Designing a minibinder against the FAD assembly factor SdhE

Target sequence, SdhE: MARHEQKPNGARDMDDDQDELSPRRRRLIFRASHRGTKETDLLIGGFVSRRIESFSEEELDEVEALLELPDVDLTDWLSGRRPVPEDLRTPMMMRLMEASAAPGAGIPDEMRNP

Starting binder sequence: SLRAEIELYERRFDEKYELYRAVGGPPGSPVNGEEPPEPAFKTPEARRLWDELRELYKQYDILIRRLEAEEAQ

Folding the sequences together gives this model.
């Protein structure tokens, strides 16, 4: 059979996949983006929303567990005030920490050096 | 549709949270259950809007879990 049996009917760019997000993924974006401070909403919400479509079910489990952690702790870890405890250093946690340290992630440099 | 209803609740939540902040509601997350201390609610209006945001989230959660059940069939 020909490899081109289906022509693109619409560019993938026109298919805004937000309607096809699983309900779990949609719920996790909402939780990540509504934590009640601008900093956590931007850092955690942005991290999750940019990657949500690519997460495996195991990665979704990790994100859900991460979002259950207290905001005080998440804020301290993201700002570098305290290190992430070893038993919480899941691959997803370390990816969040790395993304938050990148330039333009939304954490002012002053927060890194109180 | 159920998806359309869910989208409507998301918009209502965001609009009401903006109002809550505009009337002086203290920072906090109606979504994750961390409620500000009672003295931080300086007006009955701020307290009422917080309670309404909590109720909106509860309804959102019901709807989105229902959608999950429907899509699993």

Every structure and outcome here is a computational prediction, not a laboratory measurement.

1. The first mutant is F13M. In the starting design, the first incumbent, binder F13 rests against target F30 and H34. The change is predicted to reduce affinity. Methionine keeps F30 but loses H34, while binder Y17 gains contact with target H34 and D41. A flexible chain probably covers this aromatic patch less well than a ring.

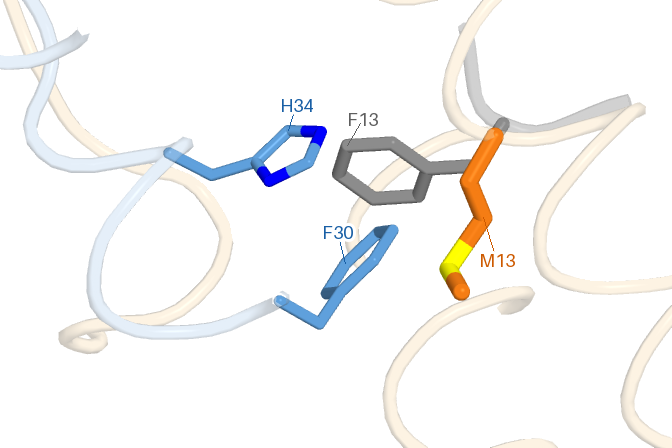
F13M beside target F30 and H34, with the old side chain gray, the new one orange and target residues blue. Only one of the repeated predictions is pictured each time, with dashes for its possible hydrogen bonds; a bond that most other predictions lack is treated as absent in the text.

2. F13L replaces the same ring, and E34D shortens a binder loop residue lying near the like-charged target D71. Under this pair, predicted binding is essentially unaffected, and the incumbent stays. Leucine also keeps F30 and loses H34, and D34 only grazes target R35. Leucine may fit better than methionine, or reduced repulsion from D71 may offset a loss.

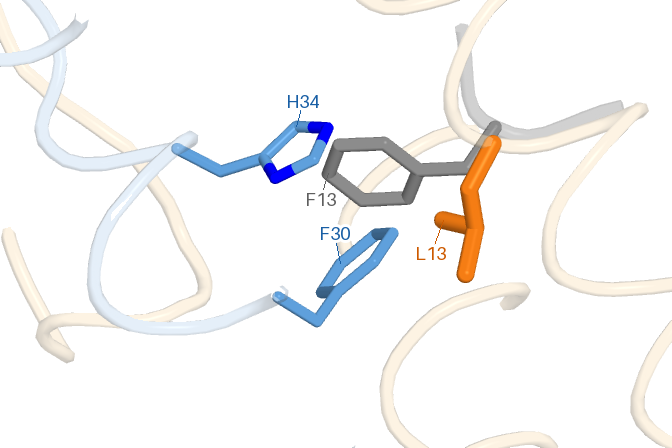
F13L beside target F30 and H34.

3. V31I enlarges a binder loop residue that touches target F30, R31 and H34. The predicted affinity exceeds the incumbent's, and V31I is carried forward. Isoleucine contacts F30 and H34 but gains no new partner. Its extra carbon may fill the space beside these rings more snugly.

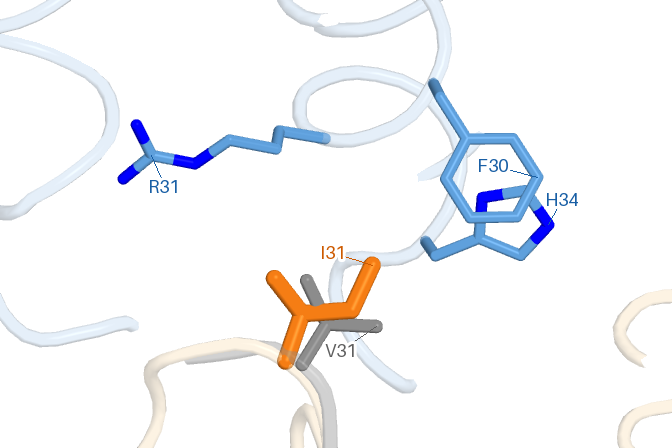
V31I with target F30, R31 and H34.

4. L67I alters a residue in the binder's second helix that leans on target P23. The change is predicted to reduce affinity sharply. Isoleucine still touches P23, so the contacts do not explain the loss. Branching next to the backbone may suit this helical position poorly.

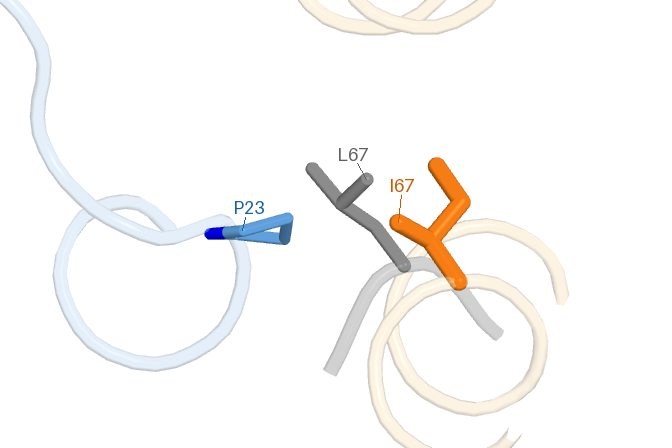
L67I beside target P23, with the old binder laid onto the new pose.

5. I6R puts a positive charge in the binder's first helix, where isoleucine just brushes target R26. Under I6R, modelled binding is far worse. Arginine lies against R26, bringing like charges together. That repulsion plausibly outweighs the hydrogen bonds gained elsewhere, to target R31 and the backbone of R24.

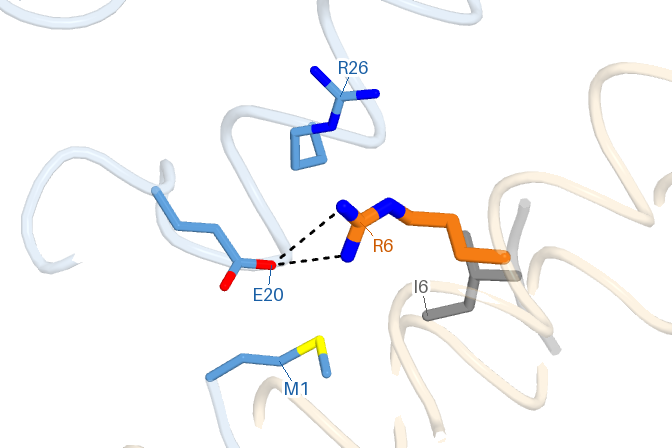
I6R with target M1, E20 and R26, the old binder laid onto the new pose.

6. This mutant combines R3L and N32S. Binder R3 hydrogen-bonds to the backbone of target L21 and sits near the like-charged R26, while binder N32 bonds to the backbone of target L67. The pair's predicted affinity surpasses the incumbent's, and both changes are kept. L3 scarcely reaches R26, and S32 hydrogen-bonds to target D71. Salt bridges appear from binder E7 to target R26 and from binder R21 to target D41. Either reduced repulsion or the serine's new bond could be responsible.

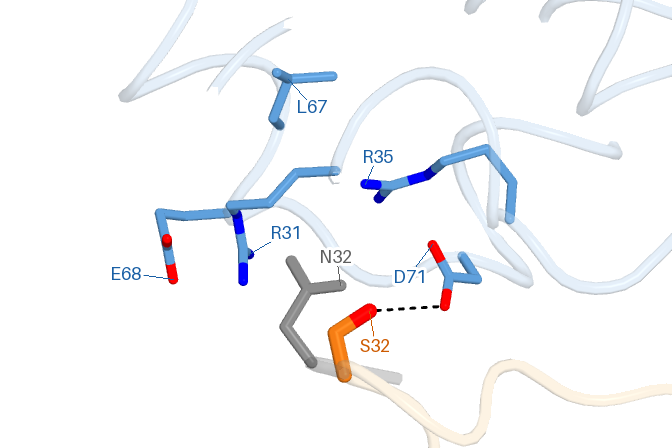
N32S with target R31, R35, L67, E68 and D71.

7. E10D shortens a binder glutamate that lies against target R26 and F30 and forms a salt bridge with R26. The change is predicted to weaken binding greatly. Aspartate still touches F30, but the bridge is gone. The charge is the same, so the likely problem is reach.

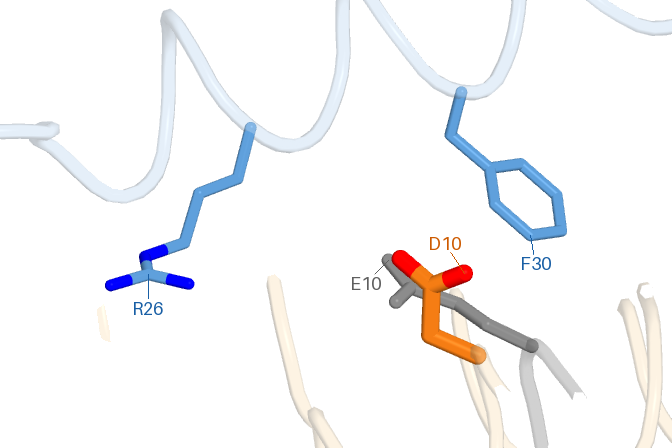
E10D beside target R26 and F30.

8. D14H replaces a binder aspartate that hydrogen-bonds to target H34. With this change, predicted binding is worse. Histidine makes no lasting contact with the target, which suggests that a small carboxylate is better placed to engage the H34 ring.

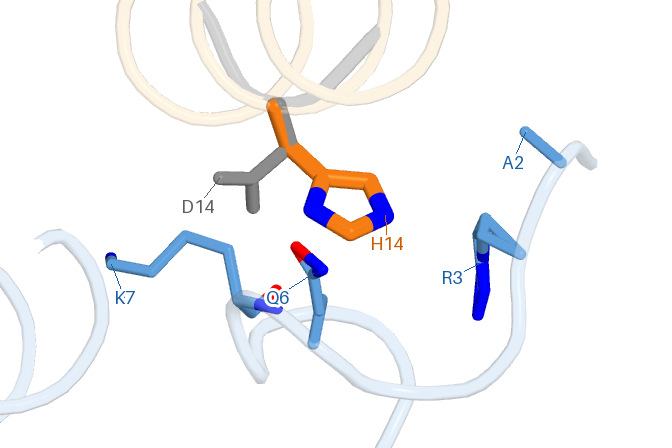
D14H with target A2, R3, Q6 and K7, the old binder laid onto the new pose.

9. R21K exchanges one positive side chain for another. Binder R21 touches target T37 and K38, hydrogen-bonds to the T37 backbone and forms a salt bridge with D41. The mutant's computed affinity trails the incumbent's. Lysine keeps only the bridge, and the backbone bond between binder G28 and target G36 also disappears. Arginine's broad guanidinium group can apparently serve several partners where lysine's amine cannot.

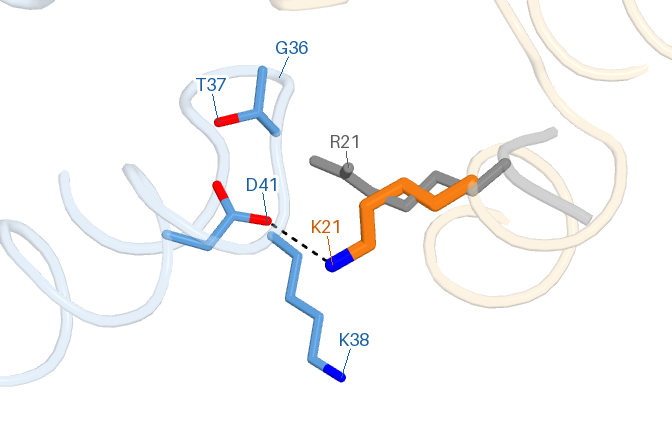
R21K with target G36, T37, K38 and D41.

10. D14W puts a large aromatic ring in place of the aspartate bonded to target H34. The prediction is a large loss of affinity. Tryptophan rests against H34 without the hydrogen bond, and binder R21 now lies near the like-charged target K38. Both rings tried here give up that bond, so added surface seems a poor substitute for it.

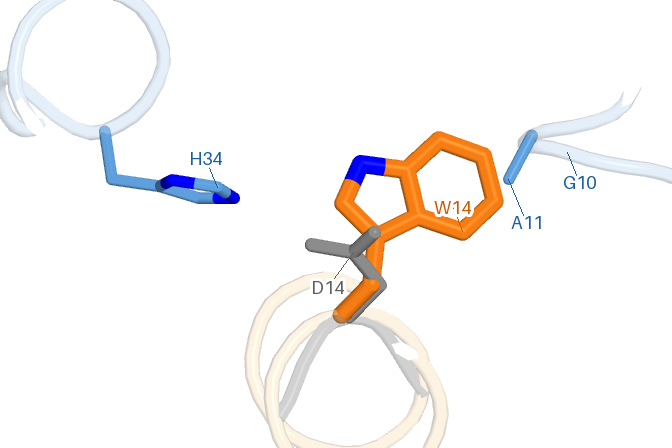
D14W with target G10, A11 and H34, the old binder laid onto the new pose.

11. I6Q and E18L come together. Binder I6 only skims target R26, and binder E18 has no persistent target contact. Under the pair, binding is expected to be much worse. Q6 touches target P23 and R26 and bonds to the P23 backbone, while L18 makes no steady contact. Binder Y17, however, loses target H34 and D41. That loss may explain the result, but it cannot be assigned to either change.

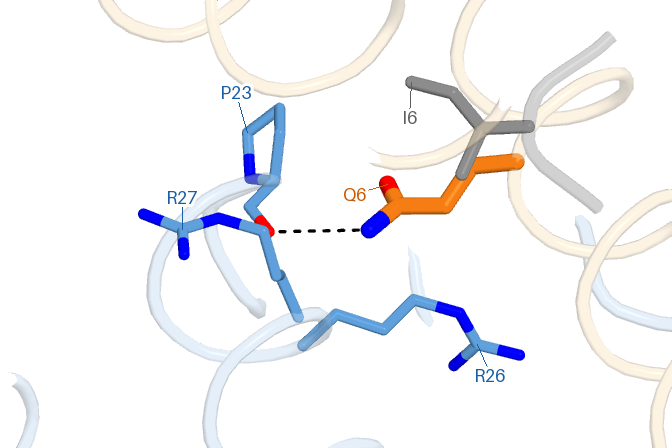
I6Q with target P23, R26 and R27, the old binder laid onto the new pose.

12. S29V replaces a binder loop serine that hydrogen-bonds to the backbone of target H34 and touches R35. The predicted affinity falls below the incumbent's. Valine contacts both residues but has no hydroxyl to make the bond, and binder G28 loses its backbone bond to target G36. The small serine probably helps seat the two loops together.

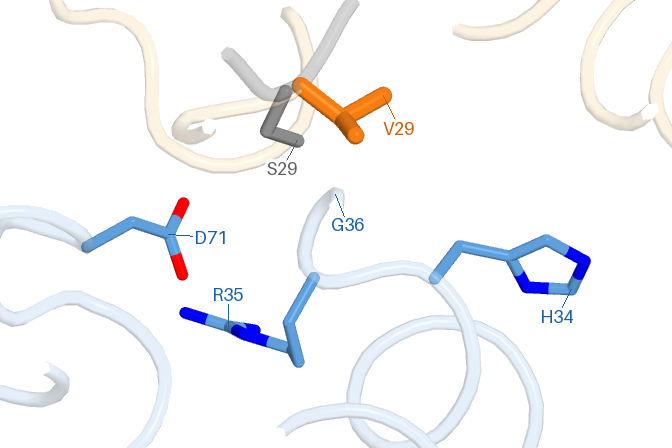
S29V with target H34, R35, G36 and D71.

13. This mutant pairs Y17N with D61W. Binder Y17 lies against target H34 and D41 and hydrogen-bonds to D41 and the G36 backbone, while binder D61 only grazes target R27. The pair is predicted to lower affinity steeply. W61 settles against R27, but N17 retains just a faint contact with H34. Losing the tyrosine's network is a plausible cause, although neither change is tested alone.

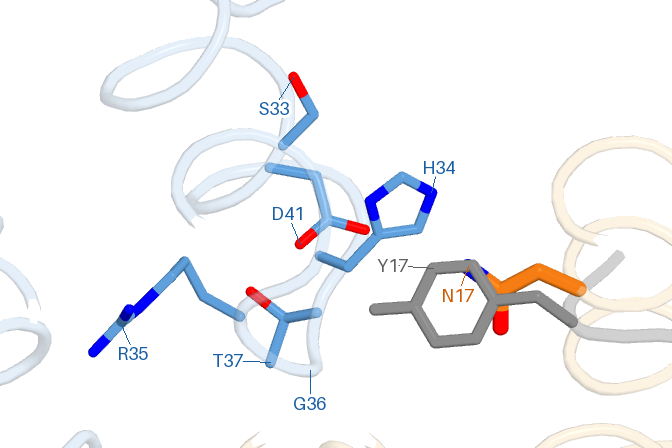
Y17N with target S33, H34, R35, G36, T37 and D41.

14. Y57W enlarges a ring in the binder's second helix that touches target F30 and hydrogen-bonds to R31. Under Y57W, predicted binding is better, and the mutant becomes the incumbent. Tryptophan spans target R27, F30 and R31, and binder D61 gains a salt bridge with R27. The broad indole likely suits this surface of arginines and phenylalanine well enough to outweigh the lost hydrogen bond and the contacts that binder R65 and E68 give up.

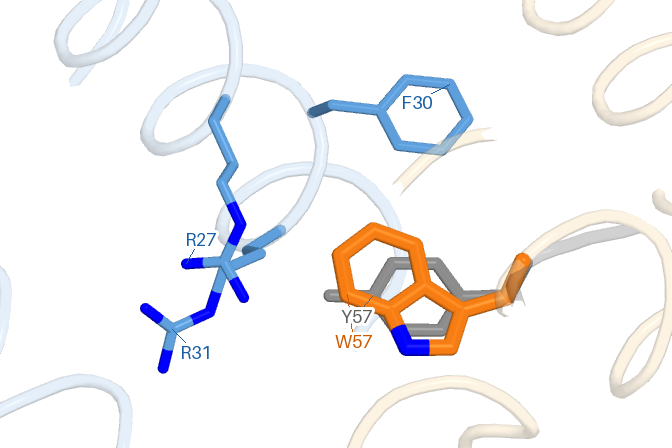
Y57W with target R27, F30 and R31.

15. L3R restores the starting arginine where binder L3 lightly touches target R26. The predicted affinity roughly equals the incumbent's, so leucine stays. R3 contacts target D15 and forms a salt bridge with D19, but again sits near R26, and attraction and repulsion may cancel. This suggests that N32S supplied most of the gain in mutant 6, although the background now includes W57.

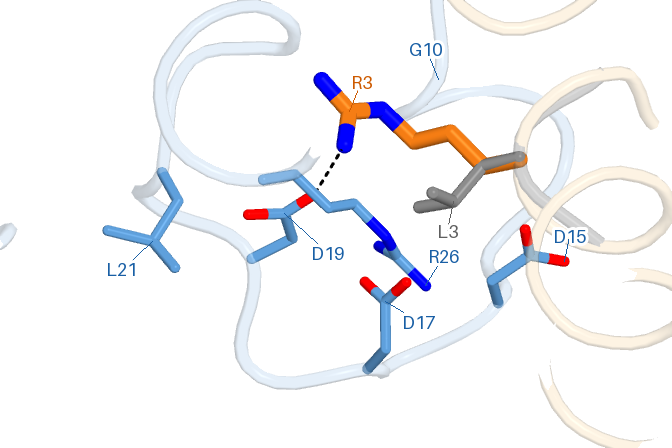
L3R with target D15, D19, L21 and R26, the old binder laid onto the new pose.

16. S29Q puts a longer polar side chain in place of the serine that bonds to the target H34 backbone and touches R35. The change is predicted to reduce affinity greatly. Glutamine keeps R35 but loses the bond. Binder G28, I31 and S32 also lose their contacts with target G36, H34 and D71, respectively. As with valine, a larger residue appears to unsettle the loop.

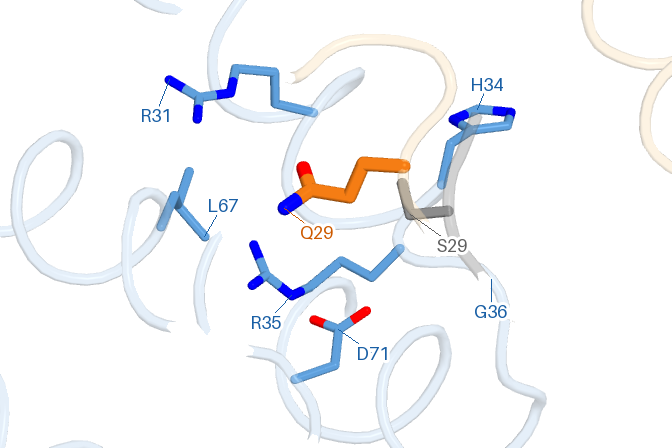
S29Q with target R31, H34, R35, G36, L67 and D71.

The best design carries R3L, V31I, N32S and Y57W. It is predicted to bind far better than the starting design, and its interface is modelled with confidence.

Final binder sequence: SLLAEIELYERRFDEKYELYRAVGGPPGSPISGEEPPEPAFKTPEARRLWDELRELWKQYDILIRRLEAEEAQ

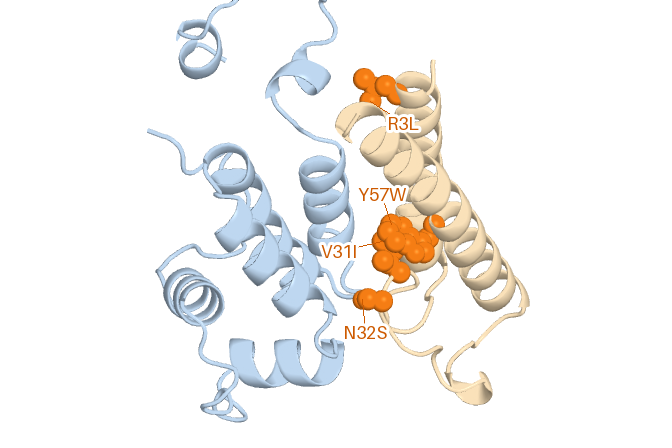
The final complex, with the target pale blue, the binder pale orange and the side chains that differ from the start as orange spheres.

Against SdhE, the predictions favor covering target F30 and its neighbors with hydrophobic binder side chains: isoleucine at 31, tryptophan at 57 and phenylalanine at 13, where leucine is tolerated alongside E34D. Binder Y60 and I64 extend this surface, and leucine is preferred to isoleucine at binder position 67, against target P23. Target R26 and R27 pair with the binder's acidic E7, E10 and D61, with position 10 needing glutamate's length.

Along target H34 to D41, the predictions favor precise polar partners: aspartate at binder position 14, arginine at 21, a small serine at 29 and probably tyrosine at 17. Serine at binder position 32 adds a bond to target D71. They disfavor arginine at binder position 6, beside target R26, as well as rings at 14 and larger residues at 29. Even conservative changes can be costly in these models when they give up a well-placed hydrogen bond or salt bridge.